# Side-chain changes in a minibinder for a NifU C-terminal domain protein

The target is a bacterial NIF system FeS cluster assembly NifU C-terminal domain-containing protein.

Target sequence: MKWFKKDEVDPAEAGPLFREVKDAITDVQAYARSHGGEIQLVGVSDEGDVKIKLNGACNGCPLSDITLRQGIETQLKQLVPGVRKVTQVL

Starting binder sequence: MSEEESREEEREIEEAVRFFARFNRKIARRYGRRKGMSDEEVDEFFRKSLRLFIESLLEALRER

In silico complex, binder last:
């Protein structure tokens, strides 16, 4: 399993999965910001594992951070079919 | 869990689903325009994402 980290990846070496996830985060960022949060992409593996860092609080979010985290994962999986799992890095 | 806590959780689940649905419908429509999807295909894409969200939300609550 090879990881493509945002700050270490050469654009020419990035696979289509990394690019798709990066683009998808643009759309999902509006959802996160509507909750008072912000997504930072940490890395994407070539097997579809995605690591993100979530900054901020879930403002007015029913069920606290659970709604925000589960919403982000669902949206990324829907936008990028190659995504298998999204985990949060603290 | 008391009955009062259970009813409160149900209200919160409903609110979370409505909140997700509003934003996810916008995402589904934008995605559908980019992919050239019919209105019916966008609806199915949206319904699938809504089902997945509800399932994942309930799973996360069980692990809480």
């Amino acid at each position: 399993m090879k990881w493509f980290k945002k700050d270490e990846v050469d654009p020419a070496e990035a696979g289509p999965l990394f690019r798709e996830v990066k683009d998808a985060i643009t759309d999902v960022q509006a959802y996160a910001r509507s909750h008072g949060g912000e997504i930072q992409l940490v890395g994407v593996s070539d097997e579809g594992d995605v690591k993100i860092k979530l900054n901020g609080a879930c403002n007015g979010c029913p069920l606290s951070d659970i709604t925000l985290r589960q919403g982000i994962e669902t949206q990324l999986k829907q936008l990028v079919p190659g995504v298998r799992k999204v985990t949060q890095v603290l | 869990m008391s009955e009062e806590e259970s009813r409160e959780e149900e209200r919160e689940i409903e609110e979370a689903v409505r909140f997700f649905a509003r934003f996810n419908r916008k995402i589904a429509r934008r995605y559908g325009r980019r992919k050239g999807m019919s209105d019916e295909e966008v609806d199915e894409f949206f319904r699938k994402s809504l089902r997945l969200f509800i399932e994942s939300l309930l799973e996360a609550l069980r692990e809480r």

All structures and changes in binding described here come from computational prediction, not from experimental observation.

## 1. Lys48Tyr + Phe53Ile

The predicted effect is strongly negative. In the starting design, Phe53 on the binder's second helix lies against target Gln70, Gly71 and Thr74, while binder Lys48 only grazes target Gln78. The mutant cannot be placed reliably on the target. A branched isoleucine may be a poor substitute for a flat ring over glycine, although the paired changes cannot be separated. The starting design remains the current lead.

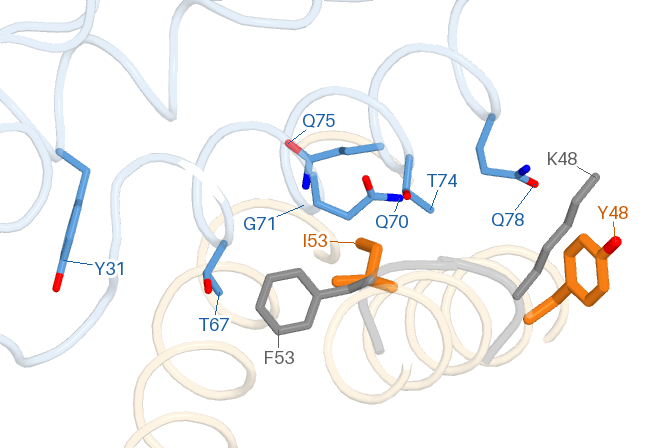
Lys48Tyr + Phe53Ile near target Gln70, Gly71, Thr74 and Gln78, with old side chains gray, new ones orange and target residues blue. Dashes in these pictures mark polar contacts in a single prediction; the text goes by what most predictions agree on, which may be fewer bonds.

## 2. Ile13Phe + Ala16Met

The modelled interaction gets weaker. On the binder's first helix, Phe13 makes no more than Ile13 did of a faint contact with target Leu63. Met16 retains the alanine's contact with target Thr67 but loses Pro62, and binder Glu12 and Glu15 lose touch with target Leu63 and Pro62, respectively. The added bulk may push this part of the helix away. Neither change is kept.

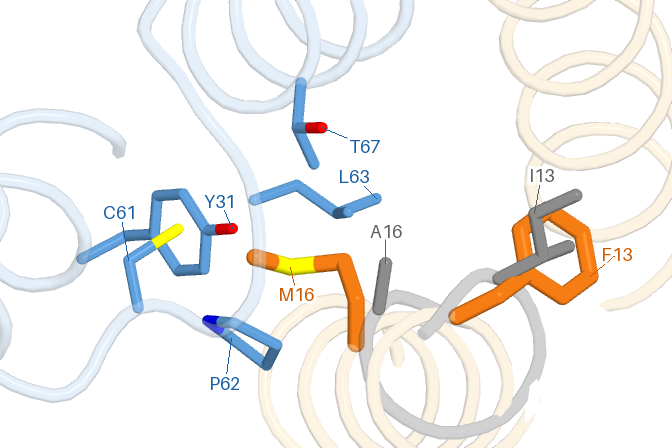
Ile13Phe + Ala16Met beside target Pro62, Leu63 and Thr67.

## 3. Phe45Tyr

This change has a negative predicted effect. Phe45, on the binder's second helix, rests against target Gln78 and hydrogen-bonds to it through its own backbone. Tyrosine still rests there but bonds to the backbone of Gln78 instead. Elsewhere, binder Arg30 and Phe53 gain contacts while Glu15 leaves target Pro62. These exchanges do not clearly explain the decline, and Phe45 stays.

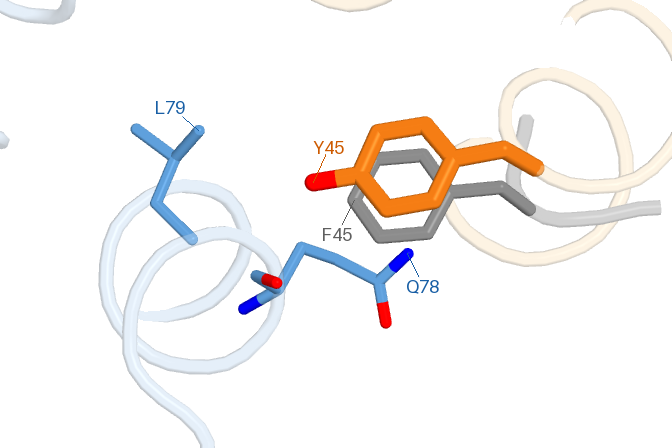
Phe45Tyr with target Gln78 and Leu79.

## 4. Ile27Arg

The modelled interaction weakens. Ile27, on the binder's first helix, contacts target Gln75 and Leu79. Arginine gives up Leu79, reaches target Asp27, and hydrogen-bonds to the Asp27 backbone and to Gln75. Despite these bonds and some new contacts elsewhere, the trade appears unfavorable, perhaps because a charged group is costly to shield from water and replaces a good nonpolar match. Isoleucine is retained.

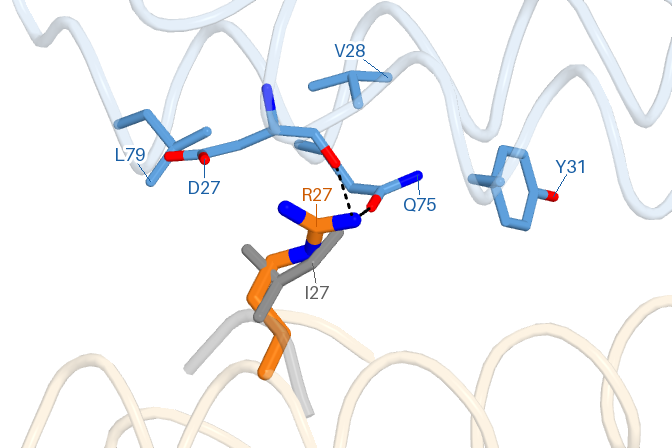
Ile27Arg among target Asp27, Gln75 and Leu79.

## 5. Phe23His + Leu52Ala

The predicted effect is positive. On the binder's first helix, His23 preserves the phenylalanine's contacts with target Tyr31 and Ser34, using a smaller, more polar ring. On the second, Ala52 still brushes target Thr74 but drops the leucine's slight contact with Gln78. Binder Phe19 now reaches target Ser34, and binder Asn24 hydrogen-bonds to target Gln78. The helices may settle more comfortably, though neither change can be credited alone. This mutant becomes the current lead.

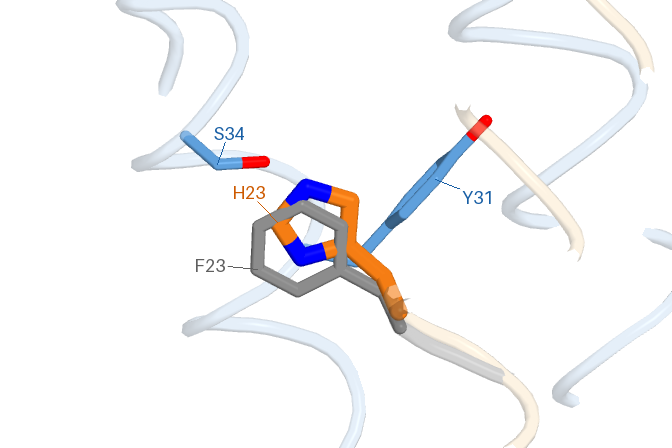
Phe23His next to target Tyr31 and Ser34.

## 6. Asn24Phe

Here the modelled interaction becomes much weaker. Asn24, on the binder's first helix, has just acquired a hydrogen bond to target Gln78. Phenylalanine cannot supply that bond, and the mutant has no dependable bound arrangement. The site probably needs a compact polar group and may lack room for a ring. The current lead keeps Asn24.

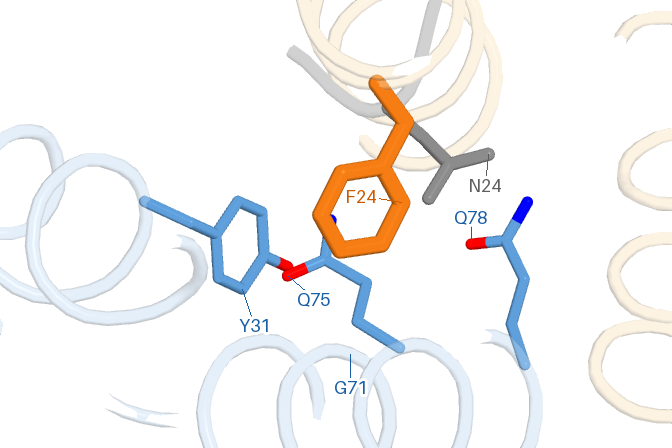
Asn24Phe, overlaid on the earlier design's pose, near target Gln75 and Gln78.

## 7. Glu12Asp + Phe45Asp

The pair has a large negative predicted effect. Binder Asp12 touches target Leu63 just as glutamate did, whereas binder Asp45 retains only a trace of the phenylalanine's contact with target Gln78. A new contact between binder Ile27 and target Asp27 does not compensate. Replacing the broad ring with a short, charged group is the likelier cause, although aspartate is also a poor helix former at either position. Both changes are discarded.

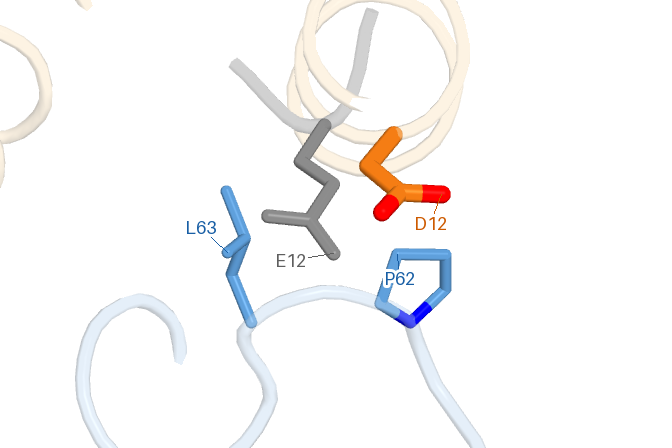
Glu12Asp beside target Pro62 and Leu63.

## 8. His23Leu

The modelled interaction weakens sharply. Binder Leu23 still meets target Tyr31 but exchanges the histidine's contact with Ser34 for one with Ala30. Binder Arg34 loses its salt bridge to target Asp27, although binder Arg30 comes into contact with that residue. Since phenylalanine and histidine both span target Tyr31 and Ser34, a flat ring seems to matter more here than hydrophobicity. His23 stays.

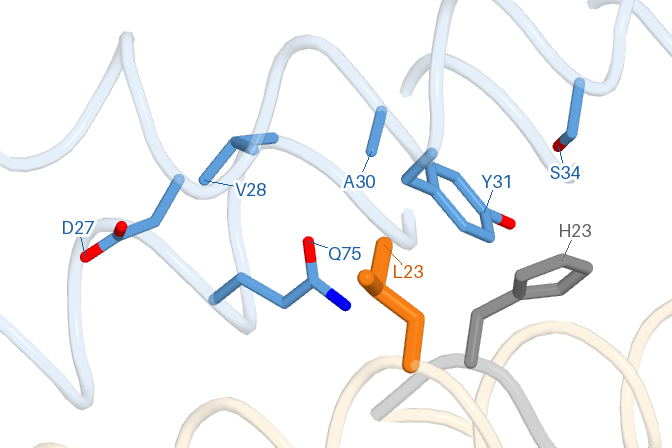
His23Leu with target Asp27, Ala30, Tyr31 and Ser34.

## 9. Glu12Gln + Arg64Gln

With these changes, the modelled interaction gets stronger. Binder Gln12 keeps the glutamate's contact with target Leu63. At the binder's C-terminus, Gln64 settles against target Ile66, where arginine only skimmed Leu63 and Ile66 in the current lead. Both changes remove a charge beside a nonpolar patch, which plausibly makes the patch easier to cover, but their separate contributions are unknown. The mutant takes over as the current lead.

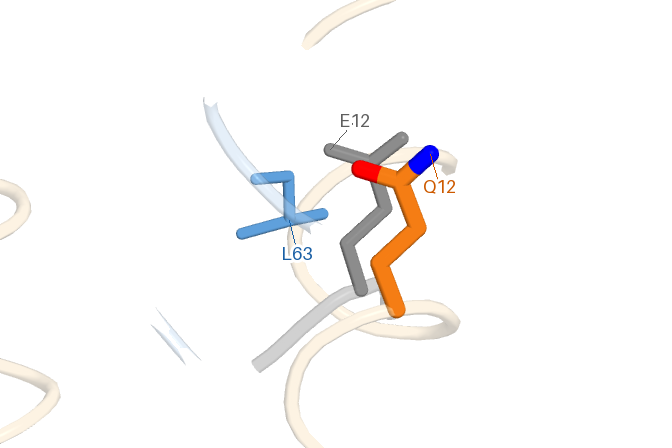
Glu12Gln against target Leu63.

## 10. Ser49Asp

The predicted effect is negative and large. Ser49, on the binder's second helix, sits against target Gln78 and hydrogen-bonds to it. With aspartate, the model finds no convincing placement for the binder. A carboxylate is larger than a hydroxyl, normally cannot donate a hydrogen bond and is harder to bury, any of which could upset this close fit. Serine is kept.

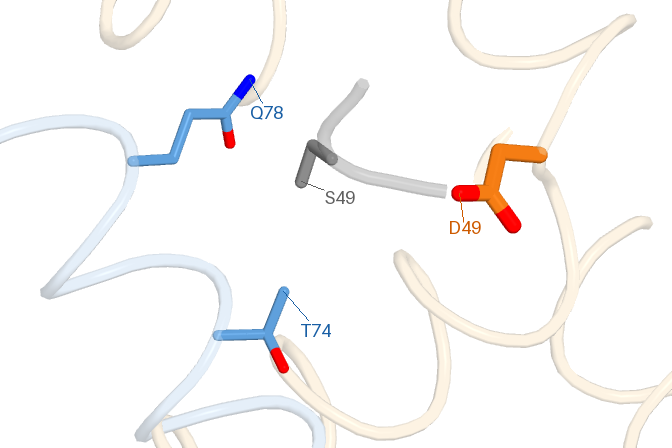
Ser49Asp, superimposed on the earlier design's pose, near target Thr74 and Gln78.

## 11. Val42Thr + Asp43Glu

The predicted effect is neutral. Neither position on the binder's second helix makes a persistent target contact, before or after. Binder His23 registers a contact with target Ser34 in this mutant, without evident benefit. Conservative changes away from the interface appear to be tolerated, and the current lead is unchanged.

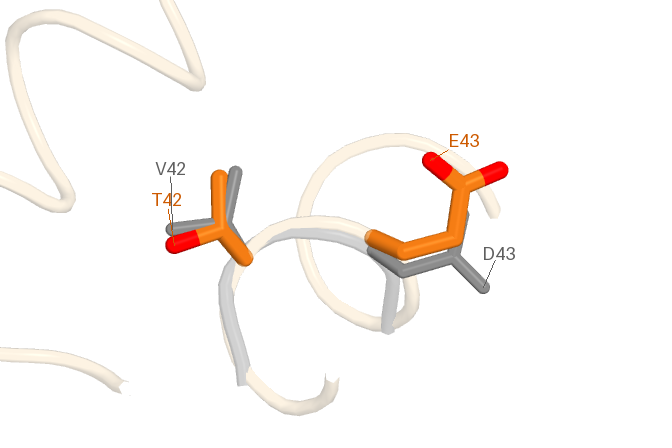
Val42Thr + Asp43Glu, with no target residue close enough to show.

## 12. Lys48Arg

The modelled interaction stays about the same. In the current lead, Lys48 on the binder's second helix has no lasting contact with the target, and arginine finds none either. Exchanging one long, positively charged side chain for another probably gives the target nothing new to recognize. Lys48 remains.

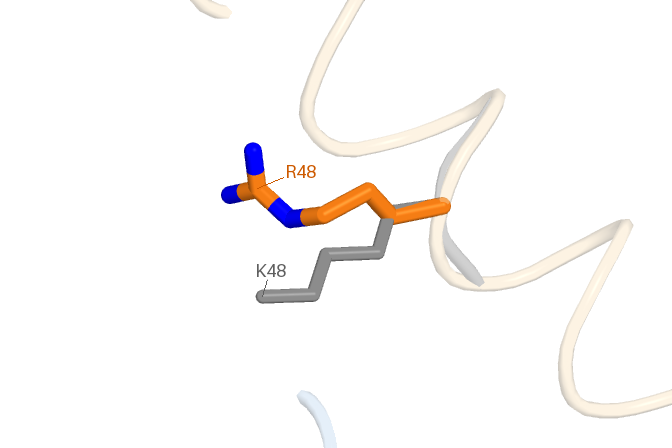
Lys48Arg, with no target residue within drawing range.

## 13. Asn24Phe + Phe53Tyr

The outcome is a much weaker modelled interaction. In the current lead, binder Asn24 hydrogen-bonds to target Gln75 and Gln78, and binder Phe53 covers target Gln70, Gly71 and Thr74. The mutant yields no trustworthy complex. Asn24Phe had the same consequence alone in mutant 6, so it could account for the whole loss, leaving the effect of the tyrosine unresolved. The pair is set aside.

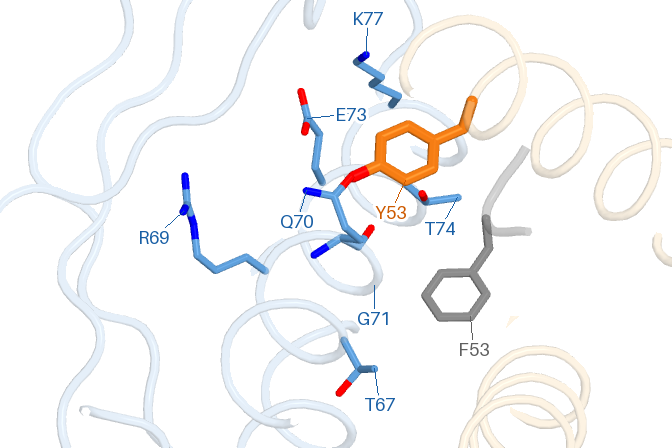
Phe53Tyr, laid over the earlier design's pose, near target Thr67, Gln70, Gly71 and Thr74.

## 14. Phe53Tyr

On its own, this change has a positive predicted effect. Binder Tyr53 maintains the ring's contacts with target Gln70, Gly71 and Thr74 and adds a hydrogen bond to the backbone of Thr67. Binder Leu57 also gains a contact with target Ile66. The hydroxyl apparently finds a partner without sacrificing the existing fit, which points to Asn24Phe as the problem in mutant 13. This becomes the current lead.

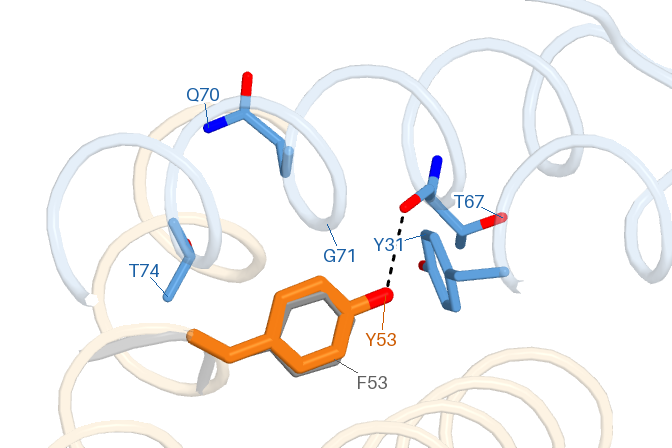
Phe53Tyr with target Thr67, Gln70, Gly71 and Thr74.

## 15. Phe20Leu

The modelled interaction is greatly weakened. Phe20, on the binder's first helix, reaches across target Tyr31, Gly71, Thr74 and Gln75. With leucine, the binder's position becomes uncertain. Glycine has no side chain and leaves a hollow on a helix surface, which a broad ring probably fills better than the smaller, branched leucine. Phe20 is retained.

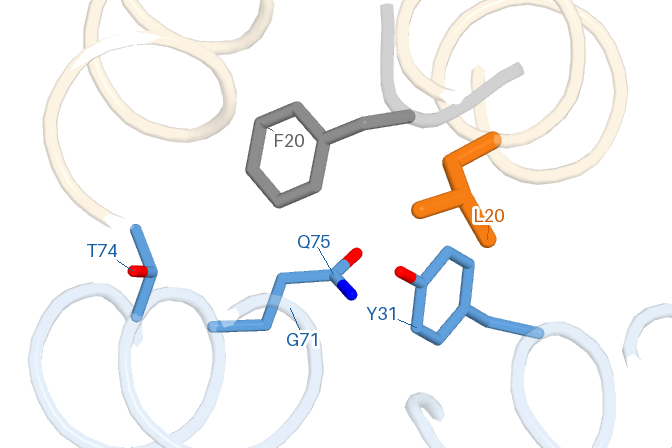
Phe20Leu, mapped onto the earlier design's pose, among target Tyr31, Gly71, Thr74 and Gln75.

## 16. Tyr53Leu + Ala60Gly

A strongly negative predicted effect follows, and no bound geometry can be assigned with confidence. Leucine removes both the binder's ring over target Gly71 and its hydrogen bond to the Thr67 backbone. Glycine removes the methyl group with which binder Ala60 meets target Gln70, and may loosen the second helix. The result echoes mutant 1, though neither isolates the loss of the ring. The current lead stands.

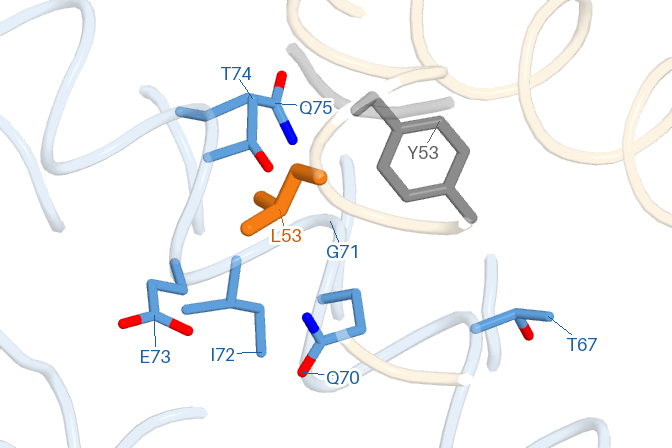
Tyr53Leu, placed on the earlier design's pose, near target Thr67, Gln70, Gly71 and Thr74.

## 17. Leu57Ile

The modelled interaction is essentially unchanged. Leu57, on the binder's second helix, touches target Ile66 and Thr67, whereas isoleucine touches Thr67 and Gln70. Binder Ser56 gains contact with target Gln70, while binder Leu61 loses target Leu63 and Ile66. The gains and losses seem to cancel, and Leu57 stays.

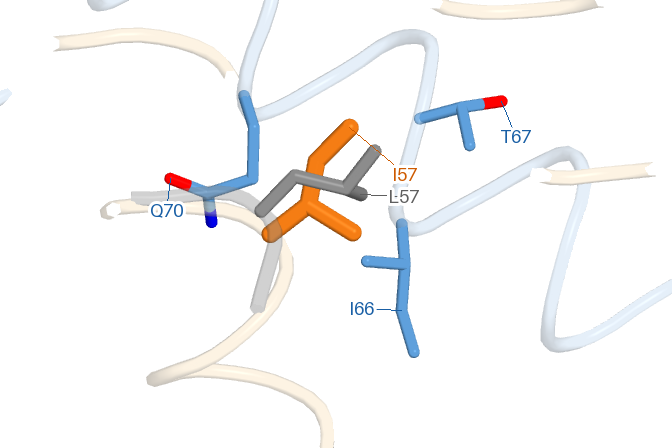
Leu57Ile beside target Ile66, Thr67 and Gln70.

## 18. Phe45Ser + Leu61Tyr

The predicted effect is heavily negative. Binder Tyr61 contacts target Leu63 and Ile66, as leucine did. Binder Ser45 replaces the ring's surface contact with target Gln78 by a hydrogen bond. Meanwhile, binder Ser49 no longer nestles against Gln78, and binder Asn24 loses its bond to target Gln75. As in mutant 7, removing Phe45 is the likelier cause, though the accompanying change may contribute. Neither is adopted.

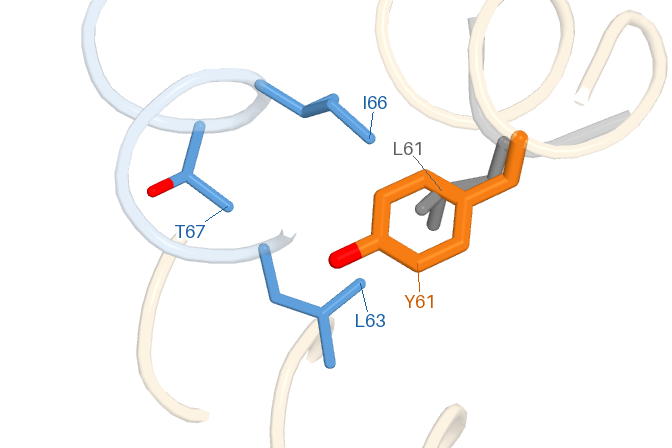
Leu61Tyr near target Leu63, Ile66 and Thr67.

## What this target wants from a binder

The best design is mutant 14, which carries Glu12Gln + Phe23His + Leu52Ala + Phe53Tyr + Arg64Gln. Its modelled interaction is much stronger than that of the starting design, and its interface is predicted with confidence.

Final binder sequence: MSEEESREEERQIEEAVRFFARHNRKIARRYGRRKGMSDEEVDEFFRKSLRAYIESLLEALREQ

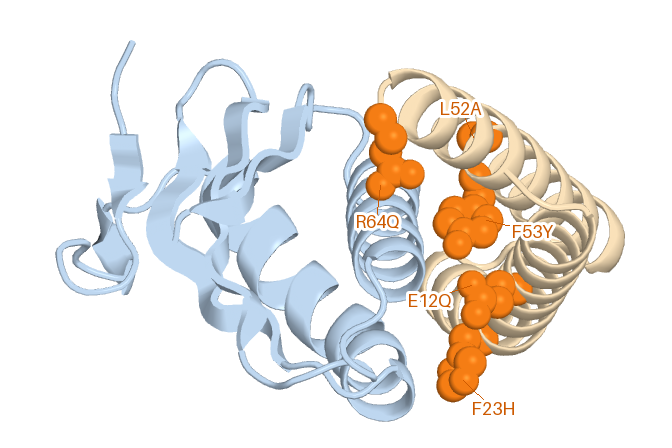
The final complex, with the target pale blue, the binder pale orange and side chains that differ from the start as orange spheres.

The predictions favor aromatic rings over target Gly71 and Thr74: phenylalanine at binder position 20 and tyrosine at 53, where it can also bond to the target's Thr67 backbone. Rings likewise suit the target's Tyr31 and Ser34 surface, which is met by binder Phe19 and His23.

Around target Gln75 and Gln78, they favor the small hydrogen-bonding side chains of binder Asn24 and Ser49, with Phe45 lying alongside. Binder Ile27 and Tyr31 cover target Leu79, while binder Arg30 and Arg34 form salt bridges with target Asp27. Near target Leu63, Ile66 and Thr67, uncharged side chains fare well: glutamine at binder positions 12 and 64, tested only together, along with Ala16, Leu61 and either leucine or isoleucine at 57.

The predictions argue against leucine at binder positions 20 and 23, phenylalanine at 24, arginine at 27, tyrosine at 45 and aspartate at 49. Paired changes also caution against added bulk at 13 and 16, short side chains at 45 and aliphatic ones at 53. Conservative changes at 42, 43 and 48 make little difference. An added hydrogen bond appears most useful when, as with Tyr53, it leaves the surrounding fit intact.